# How antibody mutations change predicted binding to a Methylobacterium DUF1496 protein

The target was a DUF1496 domain-containing protein from Methylobacterium. Its site combined a helical stretch bearing several hydrophobic side chains with neighbouring strands and loops, and the binder was an antibody Fv. All the structures and binding outcomes described here came from computational prediction, and none was measured.

Target sequence: MRLALPLLAALTVAALSRPAGAETIVNERFGCHTQEVTDRLFKLVMAGEEEAFGQLLKVSLASGECRSWKLGEEVRLENRTMTYGCIALKDSQDRCYWTPLSAIEKAN

Starting Fv: VH: QVQLVQSGAEVKKPGSSVKVSCKASGYTSPNDYISWVRQAPGQGLEYLGIISPEKGDANYNEKFKGRVTITADKSTSTAYMELSSLRSEDTAVYYCARAFKVGGLILYNFGVWGQGTMVTVSS VL: DVVMTQSPLSLPVTLGQPASISCRSSQSILQSDGDHQFYWFQQRPGQSPRRLIYEASNRFSGVPDRFSGSGSGTDFTLKISRVEAEDVGVYYCMQGHGDLATFGQGTKLEIK

Structure prediction before any mutation:
Amino acid sequence: MRLALPLLAALTVAALSRPAGAETIVNERFGCHTQEVTDRLFKLVMAGEEEAFGQLLKVSLASGECRSWKLGEEVRLENRTMTYGCIALKDSQDRCYWTPLSAIEKAN
Amino acid sequence: QVQLVQSGAEVKKPGSSVKVSCKASGYTSPNDYISWVRQAPGQGLEYLGIISPEKGDANYNEKFKGRVTITADKSTSTAYMELSSLRSEDTAVYYCARAFKVGGLILYNFGVWGQGTMVTVSS
Amino acid sequence: DVVMTQSPLSLPVTLGQPASISCRSSQSILQSDGDHQFYWFQQRPGQSPRRLIYEASNRFSGVPDRFSGSGSGTDFTLKISRVEAEDVGVYYCMQGHGDLATFGQGTKLEIK
Repeated sequence: MRLALPLLAALTVAALSRPAGAETIVNERFGCHTQEVTDRLFKLVMAGEEEAFGQLLKVSLASGECRSWKLGEEVRLENRTMTYGCIALKDSQDRCYWTPLSAIEKAN
Repeated sequence: QVQLVQSGAEVKKPGSSVKVSCKASGYTSPNDYISWVRQAPGQGLEYLGIISPEKGDANYNEKFKGRVTITADKSTSTAYMELSSLRSEDTAVYYCARAFKVGGLILYNFGVWGQGTMVTVSS
Repeated sequence: DVVMTQSPLSLPVTLGQPASISCRSSQSILQSDGDHQFYWFQQRPGQSPRRLIYEASNRFSGVPDRFSGSGSGTDFTLKISRVEAEDVGVYYCMQGHGDLATFGQGTKLEIK
């Protein structure tokens, strides 16, 4: 009798956990679709590389790679690292933006 | 190259007010903020507050709120700090320094400082 | 409010020898947060302050590599590997968070 070996490939579809955390912007920050771009912008500005920061931010905002968050905006948190959370407007279909976690952290 | 040039030294009597100017020259941007820091003779540095010359919004060290007023003139790229009800302990050098604000985050990486303005309060 | 406490307040050093300055904050400075900032500044006699170190350990452009910083949380250290005559002055640590920047009292470095 032939057991058709079920290919296990379909089981990977359910791997995504949905952290359904509704969050509110409590500190204004910027975030970018690519974590490396967010990290680069942050490193430039912390280092005082003011002209390079301004140029990269300008082109990144114009392209839609980055956005600025406003106080009180309702967001969803999709993923995080120690430093950044990937957040998007709660009701949008947009790709999330890697944003410093301080944007959504309440007072400690 | 940004440079910060401050107004000249002042001698004031107790109870009066002083207004110090800080003019930015060279390239500026909407993210450029001007901060105010003072130093009494032989003492350390003390932060007073910050303003955007472009936006005109100011934030203050709570210790000085009510006595210090920070303003800006966008058309001349000049920030002003006014201290009222002067006392002898307000005798200090007053510095302006360049900072940045990006999406609500104030960066205190003071890369450019004015030359300082000596304010002497004596009767 | 965050209080920054430096030690020593006066630091006489022999030319060519190392120097070490400590700074303690009354609250933890969460560098991974990005929201709490830590800096070292130098003020030479008769001059405006000059930035040295950001994020505890990174030199600003133009700062000689004999300056190094370390630390995290509440304890931070500035080191000068070989003190030169031009290093005379007062050194300040500073934290920045929200609408407030707070300086330490300063450490006066002098040549013996």

Numbering runs sequentially along each chain and follows no antibody scheme. Antibody residues are marked heavy or light.

In the starting design, heavy CDR-H3 stretched from target R29 and F30 to target V45, E50 and F53. Light CDR-L1 lay against target R29, T83 and S102, while light CDR-L2 and the adjoining framework covered target M46 and A47. Each new design was made from the best design so far and compared with it.

## The tip of CDR-H3 and the middle of CDR-L1

The first design carried heavy L105M and was predicted to bind about as well as the start. In this CDR-H3 position, leucine rested against target R29, while methionine reached target F42 as well. Both side chains are nonpolar and similar in size, which probably explains why they were interchangeable. The extra reach brought no clear benefit, and leucine stayed.

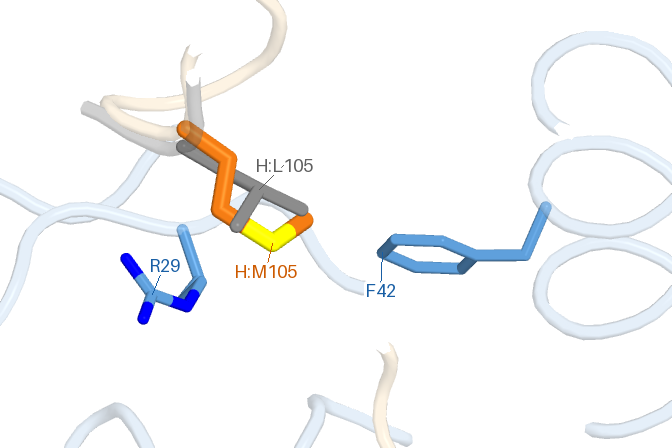
Heavy L105M is shown beside target R29 and F42, with the old side chain in gray, the new one in orange and target residues in blue. In every panel, a dashed line is a polar contact in that particular model; only those that persist from model to model count as bonds in the text.

Combining heavy G103L with light S32G and light D33Y gave a design predicted to bind worse. Beforehand, heavy G103 had shared a backbone hydrogen bond with target R29, the backbone of light S32 had bonded to target T83, and light D33 had sat near the similarly charged target E105. Removing that repulsion might sound helpful, but the variant could not be placed reliably on the target. There were therefore no new contacts to interpret and no single mutation to blame. The set was dropped.

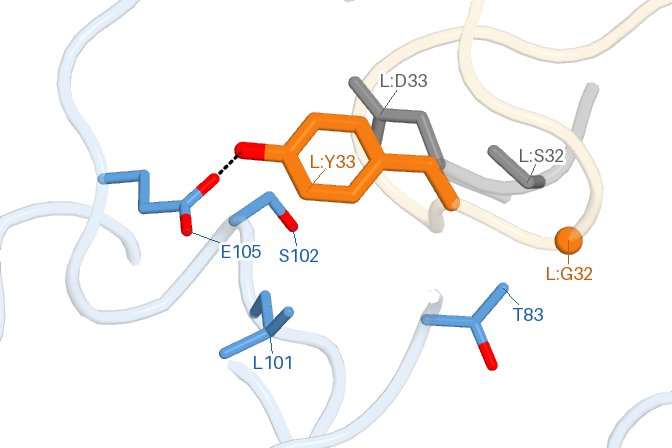
Light D33Y and S32G are shown with target T83, L101, S102 and E105.

With light G34R, the Fv was predicted to bind better. Glycine at this CDR-L1 position had only grazed target F42. Arginine lay against that ring, formed a salt bridge with target D39 and made a hydrogen bond to target Y84. Its hydrocarbon stem and charged tip seem well suited to a patch where aromatic residues border an acid. This became the best design so far.

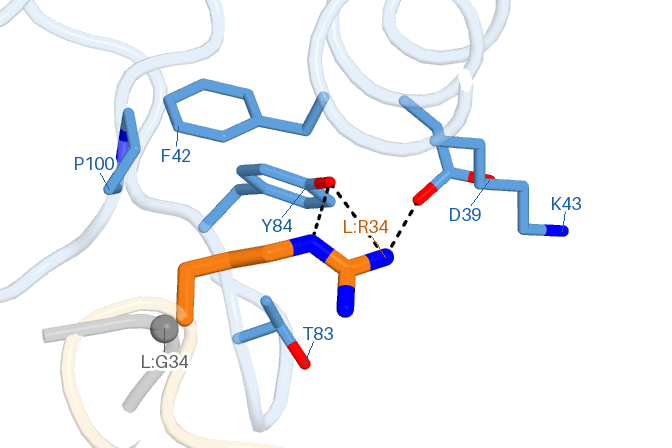
Light G34R is shown among target D39, F42, K43, T83, Y84 and P100.

Heavy G103A, heavy L105P and light S32T together were predicted to bind worse. The alanine leaned on target F30, and its backbone hydrogen bond went to that residue instead of target R29. Heavy L105 had by now been touching both target R29 and F42, but proline kept only the former. The threonine merely brushed target M82 and T83, without the serine's backbone hydrogen bond, and heavy V102 lost contact with target F30. Proline may have constrained the CDR-H3 tip awkwardly, although the mutations could not be judged separately. None was kept.

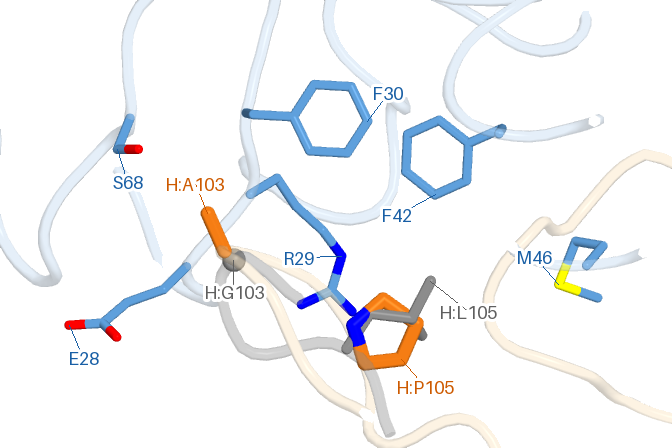
Heavy G103A and L105P are shown with target E28, R29, F30, F42, M46 and S68.

A design with heavy L105E alone was predicted to bind far worse. Where leucine had nestled against target R29 and F42, the glutamate variant yielded no dependable bound structure. A nearby arginine can make an acid look attractive, but arginine also offers a nonpolar stem, and here it lay next to a phenylalanine. The likely problem was putting a charge where hydrophobic packing was needed. Leucine was retained.

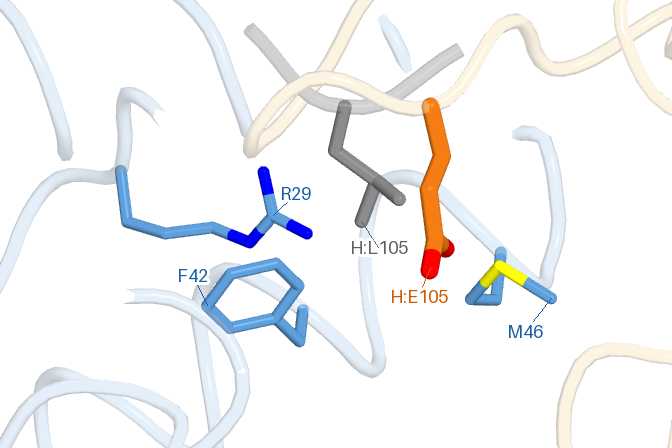
Heavy L105E is shown near target R29, F42 and M46.

Light D35G made predicted binding worse. This CDR-L1 aspartate had formed a salt bridge with target R29 and a hydrogen bond with target S102, whereas glycine held no lasting contact. The Fv also shifted, breaking the salt bridges from heavy R98 to target E50 and from light R34 to target D39. Heavy G103 changed how it bonded to target R29, and new hydrogen bonds joined light D33 to target S102 and light R51 to the backbone of target G48. These apparently did not compensate, suggesting that the aspartate helped fix the overall orientation. It stayed in place.

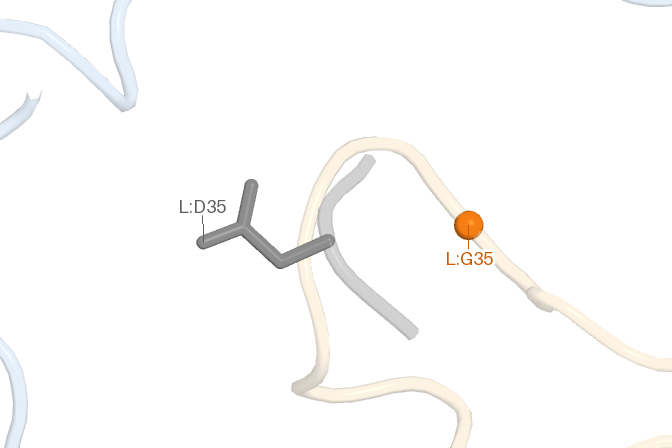
Light D35G is shown with the old binder laid onto the new pose and no target residue close enough to be drawn.

The pair heavy G103L and heavy G104D was predicted to bind far better. The glycines had offered only backbone hydrogen bonds, to target R29 and E28 respectively. Leucine gave up its position's bond but spread across target E28, R29, F30 and S68. Aspartate preserved the backbone pairing with target E28, settled against that residue and added a hydrogen bond to its backbone, despite bringing like charges together.

The added packing plausibly outweighed the repulsion, and replacing glycines may also have made the loop less floppy. Neither mutation was tested alone, and heavy G103L had already appeared in a poorer design, so the credit belongs to the pair. Both were carried forward.

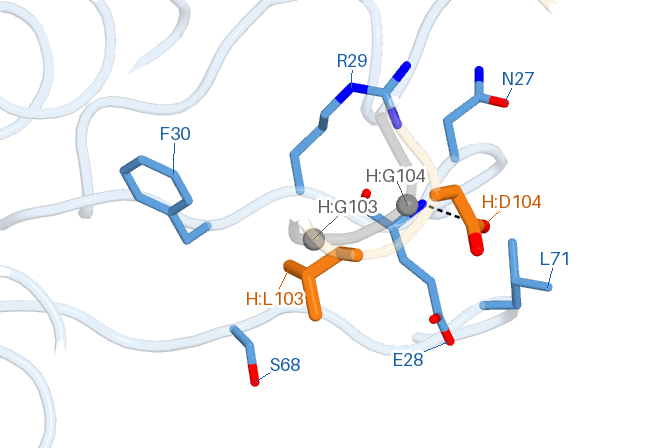
Heavy G103L and G104D are shown against target N27, E28, R29, F30, S68 and L71.

## Around target F42 and M46

Shortening a CDR-H3 side chain with heavy L107V produced a design predicted to bind better. Leucine had touched target V45 and M46, while valine in this structure touched only the methionine. Elsewhere, light Q37 came into contact with target M46, and light R34 gained packing against target Y84. The smaller residue may have let the neighbouring light chain sit more snugly, a reminder to look beyond the mutated position. Valine joined the best design so far.

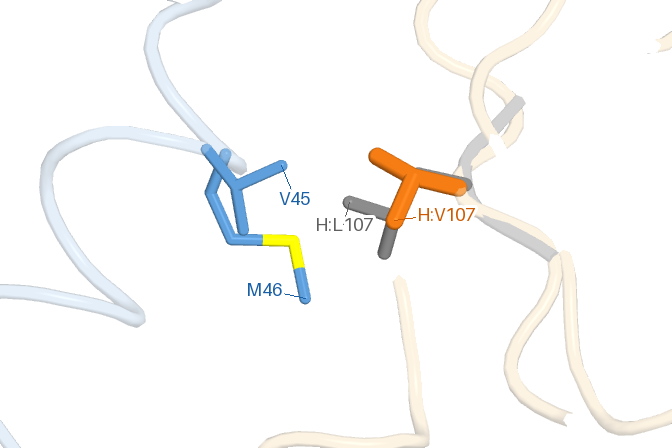
Heavy L107V is shown next to target V45 and M46.

When heavy D104L, light R34N and light Y54E were introduced together, the Fv was predicted to bind far worse. Each replaced an engaged residue. Heavy D104 had bonded to the backbone of target E28, light R34 had met target D39, F42 and Y84, and the framework residue light Y54 had covered target M46 and A47. An acid would be expected to suit that last, nonpolar patch poorly. However, the variant had no trustworthy binding pose, and the cause remained unresolved. All three mutations were discarded.

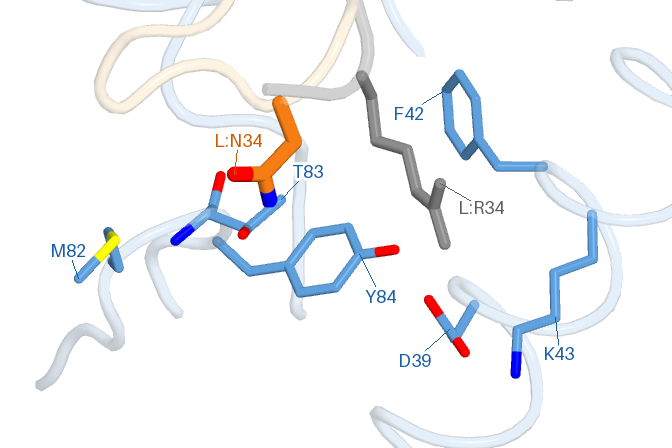
Light R34N is shown with target D39, F42, K43, M82, T83 and Y84, with the variant laid onto the earlier design's pose.

The heavy L105N design was predicted to bind far worse. Asparagine stayed against target R29 but lost the contact that leucine had made with target F42. The two side chains branch in a similar way, so the loss probably reflected a polar amide being a poor substitute for methyl groups beside an aromatic ring. The mutation was not kept.

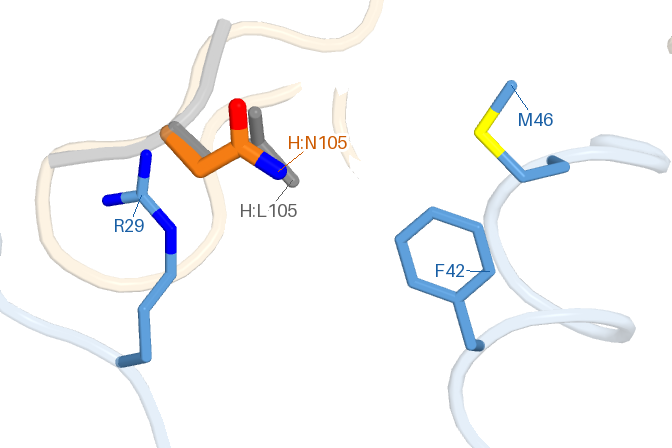
Heavy L105N is shown alongside target R29, F42 and M46.

With heavy L105Q, predicted binding was also far worse. Although longer than asparagine, glutamine likewise touched target R29 without engaging target F42. Heavy V102 also came away from target V45, and light R34 lost its packing on target Y84. Since the similarly long methionine had been tolerated in the starting design, polarity looked a more likely culprit than length. Leucine again remained.

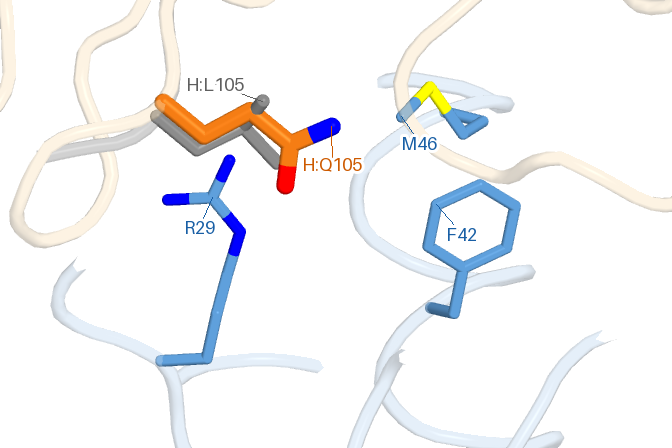
Heavy L105Q is shown facing target R29, F42 and M46.

A design combining heavy Y33L, light S32G and light R34P was predicted to bind better. Heavy position 33, in CDR-H1, had no persistent target contact before or after. Glycine at light position 32 lost the backbone hydrogen bond to target T83 and only skimmed target T83 and Y84. Proline surrendered the arginine's salt bridge to target D39 and hydrogen bond to target Y84, but its ring fitted against target F42, Y84 and P100. Meanwhile, light L30 and D33 gained contact with target T83, and heavy N109 bonded to the backbone of target M46.

A reshaped CDR-L1 with compact hydrophobic packing may have more than repaid the lost polar interactions, though no mutation was isolated. Both arginine and proline covered target F42, which the original glycine had hardly reached. All three mutations were carried forward.

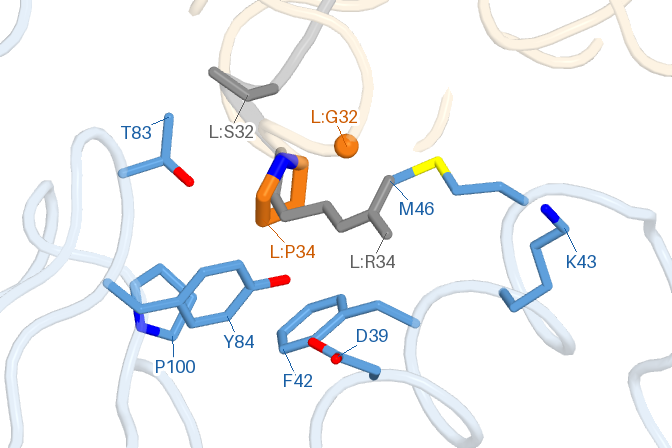
Light R34P and S32G are shown with target D39, F42, K43, M46, T83, Y84 and P100.

## The target E50 patch and the light chain rim

Heavy F100N with light Y39I left predicted binding about the same. In CDR-H3, the phenylalanine had lain across target V45, E50 and F53, and asparagine replaced that packing with a hydrogen bond to target E50. In CDR-L1, isoleucine lost the tyrosine's faint contact with target M46. That methionine also lost its backbone bond from heavy N109 and its contact with light E55. The new hydrogen bond may have offered some compensation, but the contacts did not fully explain the even result. The pair was not adopted.

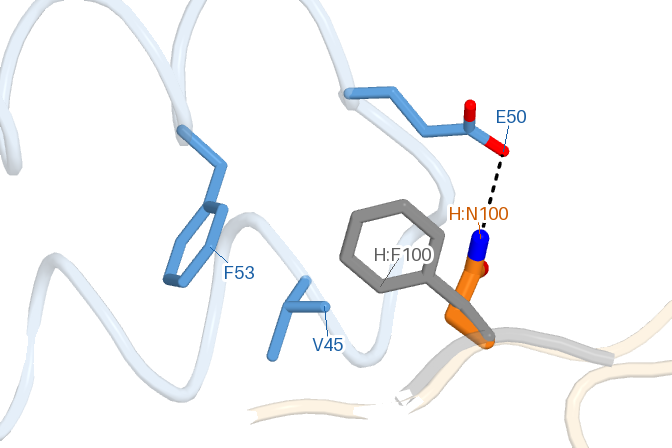
Heavy F100N is shown beside target V45, E50 and F53.

The design with light L30T and light N58Q was predicted to bind about as well as the best design so far. Threonine in CDR-L1 kept the leucine's contact with target T83 but not with target M82. In CDR-L2, glutamine lost a glancing contact with target K43, and light E55 moved off target M46. These contacts seemed to contribute little, and neither mutation was retained.

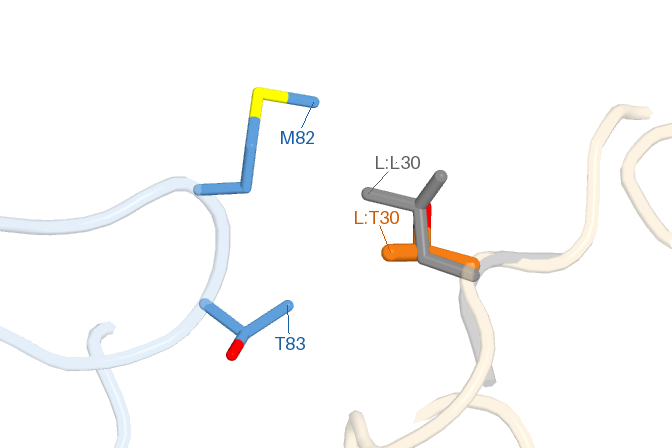
Light L30T is shown with target M82 and T83.

Light H97F made no appreciable difference to predicted binding. The CDR-L3 histidine had no consistent contact with the target, and phenylalanine only just reached target A107 and N108 at the end of the chain. So light a touch probably buried too little surface to matter, and histidine stayed.

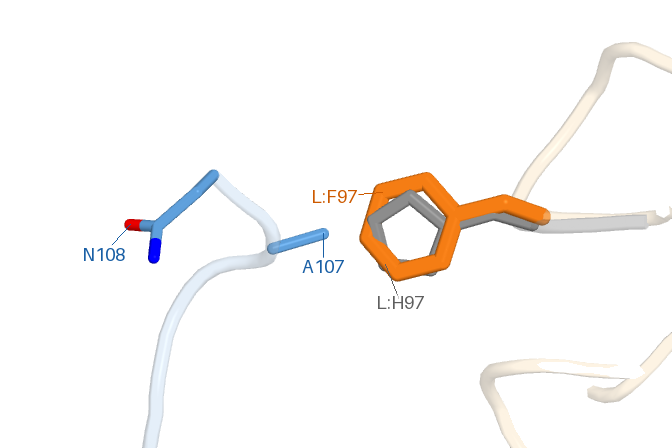
Light H97F is shown near target A107 and N108.

After heavy F100R, the Fv was predicted to bind much as before. Arginine lost the ring's contacts with target V45 and F53, but lay along target E50 and formed a salt bridge with it. Heavy D32 also no longer sat close to that like-charged glutamate. Better electrostatics may have balanced the lost packing, consistent with the earlier asparagine design. Phenylalanine was kept.

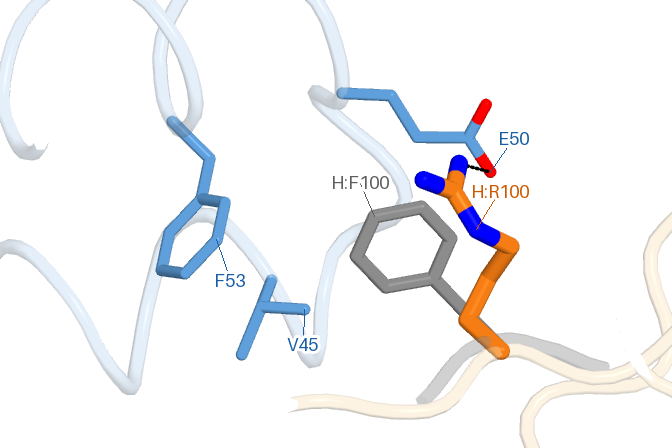
Heavy F100R is shown against target V45, E50 and F53.

Predicted binding was essentially unchanged by light Q31P. Neither glutamine nor proline at this CDR-L1 position made a sustained contact with the target, and the loop apparently accommodated the more restricted backbone. The mutation was not carried forward.

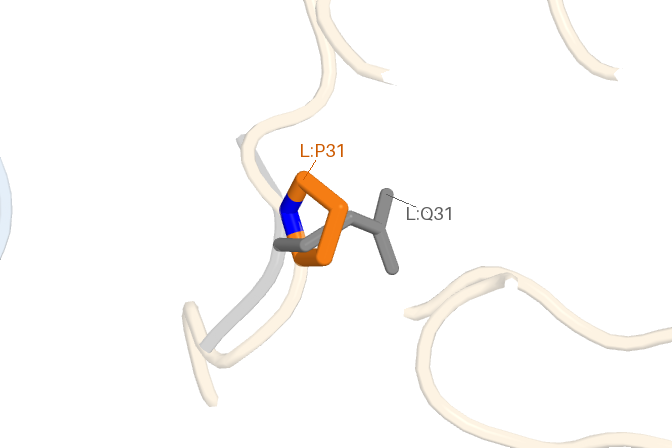
Light Q31P is shown with no target residue near enough to be drawn.

## The whole interface

The best design overall was the one that added heavy Y33L, light S32G and light R34P. Relative to the start, it carried heavy Y33L, G103L, G104D and L107V along with light S32G and G34P, and it was predicted to bind far better.

Final Fv: VH: QVQLVQSGAEVKKPGSSVKVSCKASGYTSPNDLISWVRQAPGQGLEYLGIISPEKGDANYNEKFKGRVTITADKSTSTAYMELSSLRSEDTAVYYCARAFKVLDLIVYNFGVWGQGTMVTVSS VL: DVVMTQSPLSLPVTLGQPASISCRSSQSILQGDPDHQFYWFQQRPGQSPRRLIYEASNRFSGVPDRFSGSGSGTDFTLKISRVEAEDVGVYYCMQGHGDLATFGQGTKLEIK

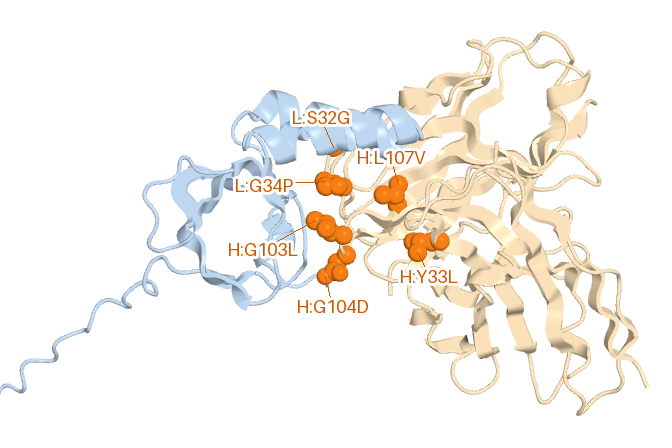
The final complex is shown with the target in pale blue, the binder in pale orange and the side chains that differ from the start as orange spheres.

The predictions favor a largely hydrophobic CDR-H3 spanning target R29, F30 and the helical face. Heavy position 105 had the clearest need, a nonpolar side chain such as leucine or methionine beside target R29 and F42. Heavy L103 and D104 were favored as a pair along target E28 to F30, and valine was preferred to leucine at heavy position 107 near target M46. Heavy V102, R98 and N109 and light Y54 and F60 supplied further contacts, although none was varied alone.

On the light chain, the predictions favor aspartate at position 35 to pair with target R29, and a side chain at position 34 that covers target F42 and engages target Y84, with no strict need for a charge. Heavy position 100 accepted either aromatic packing or a polar partner for target E50, and light positions 30, 31, 39, 58 and 97 tolerated the substitutions tried. The things to avoid are an acid or amide at heavy position 105, removal of the light D35 side chain, and treating a nearby opposite charge as reason enough to give up hydrophobic packing.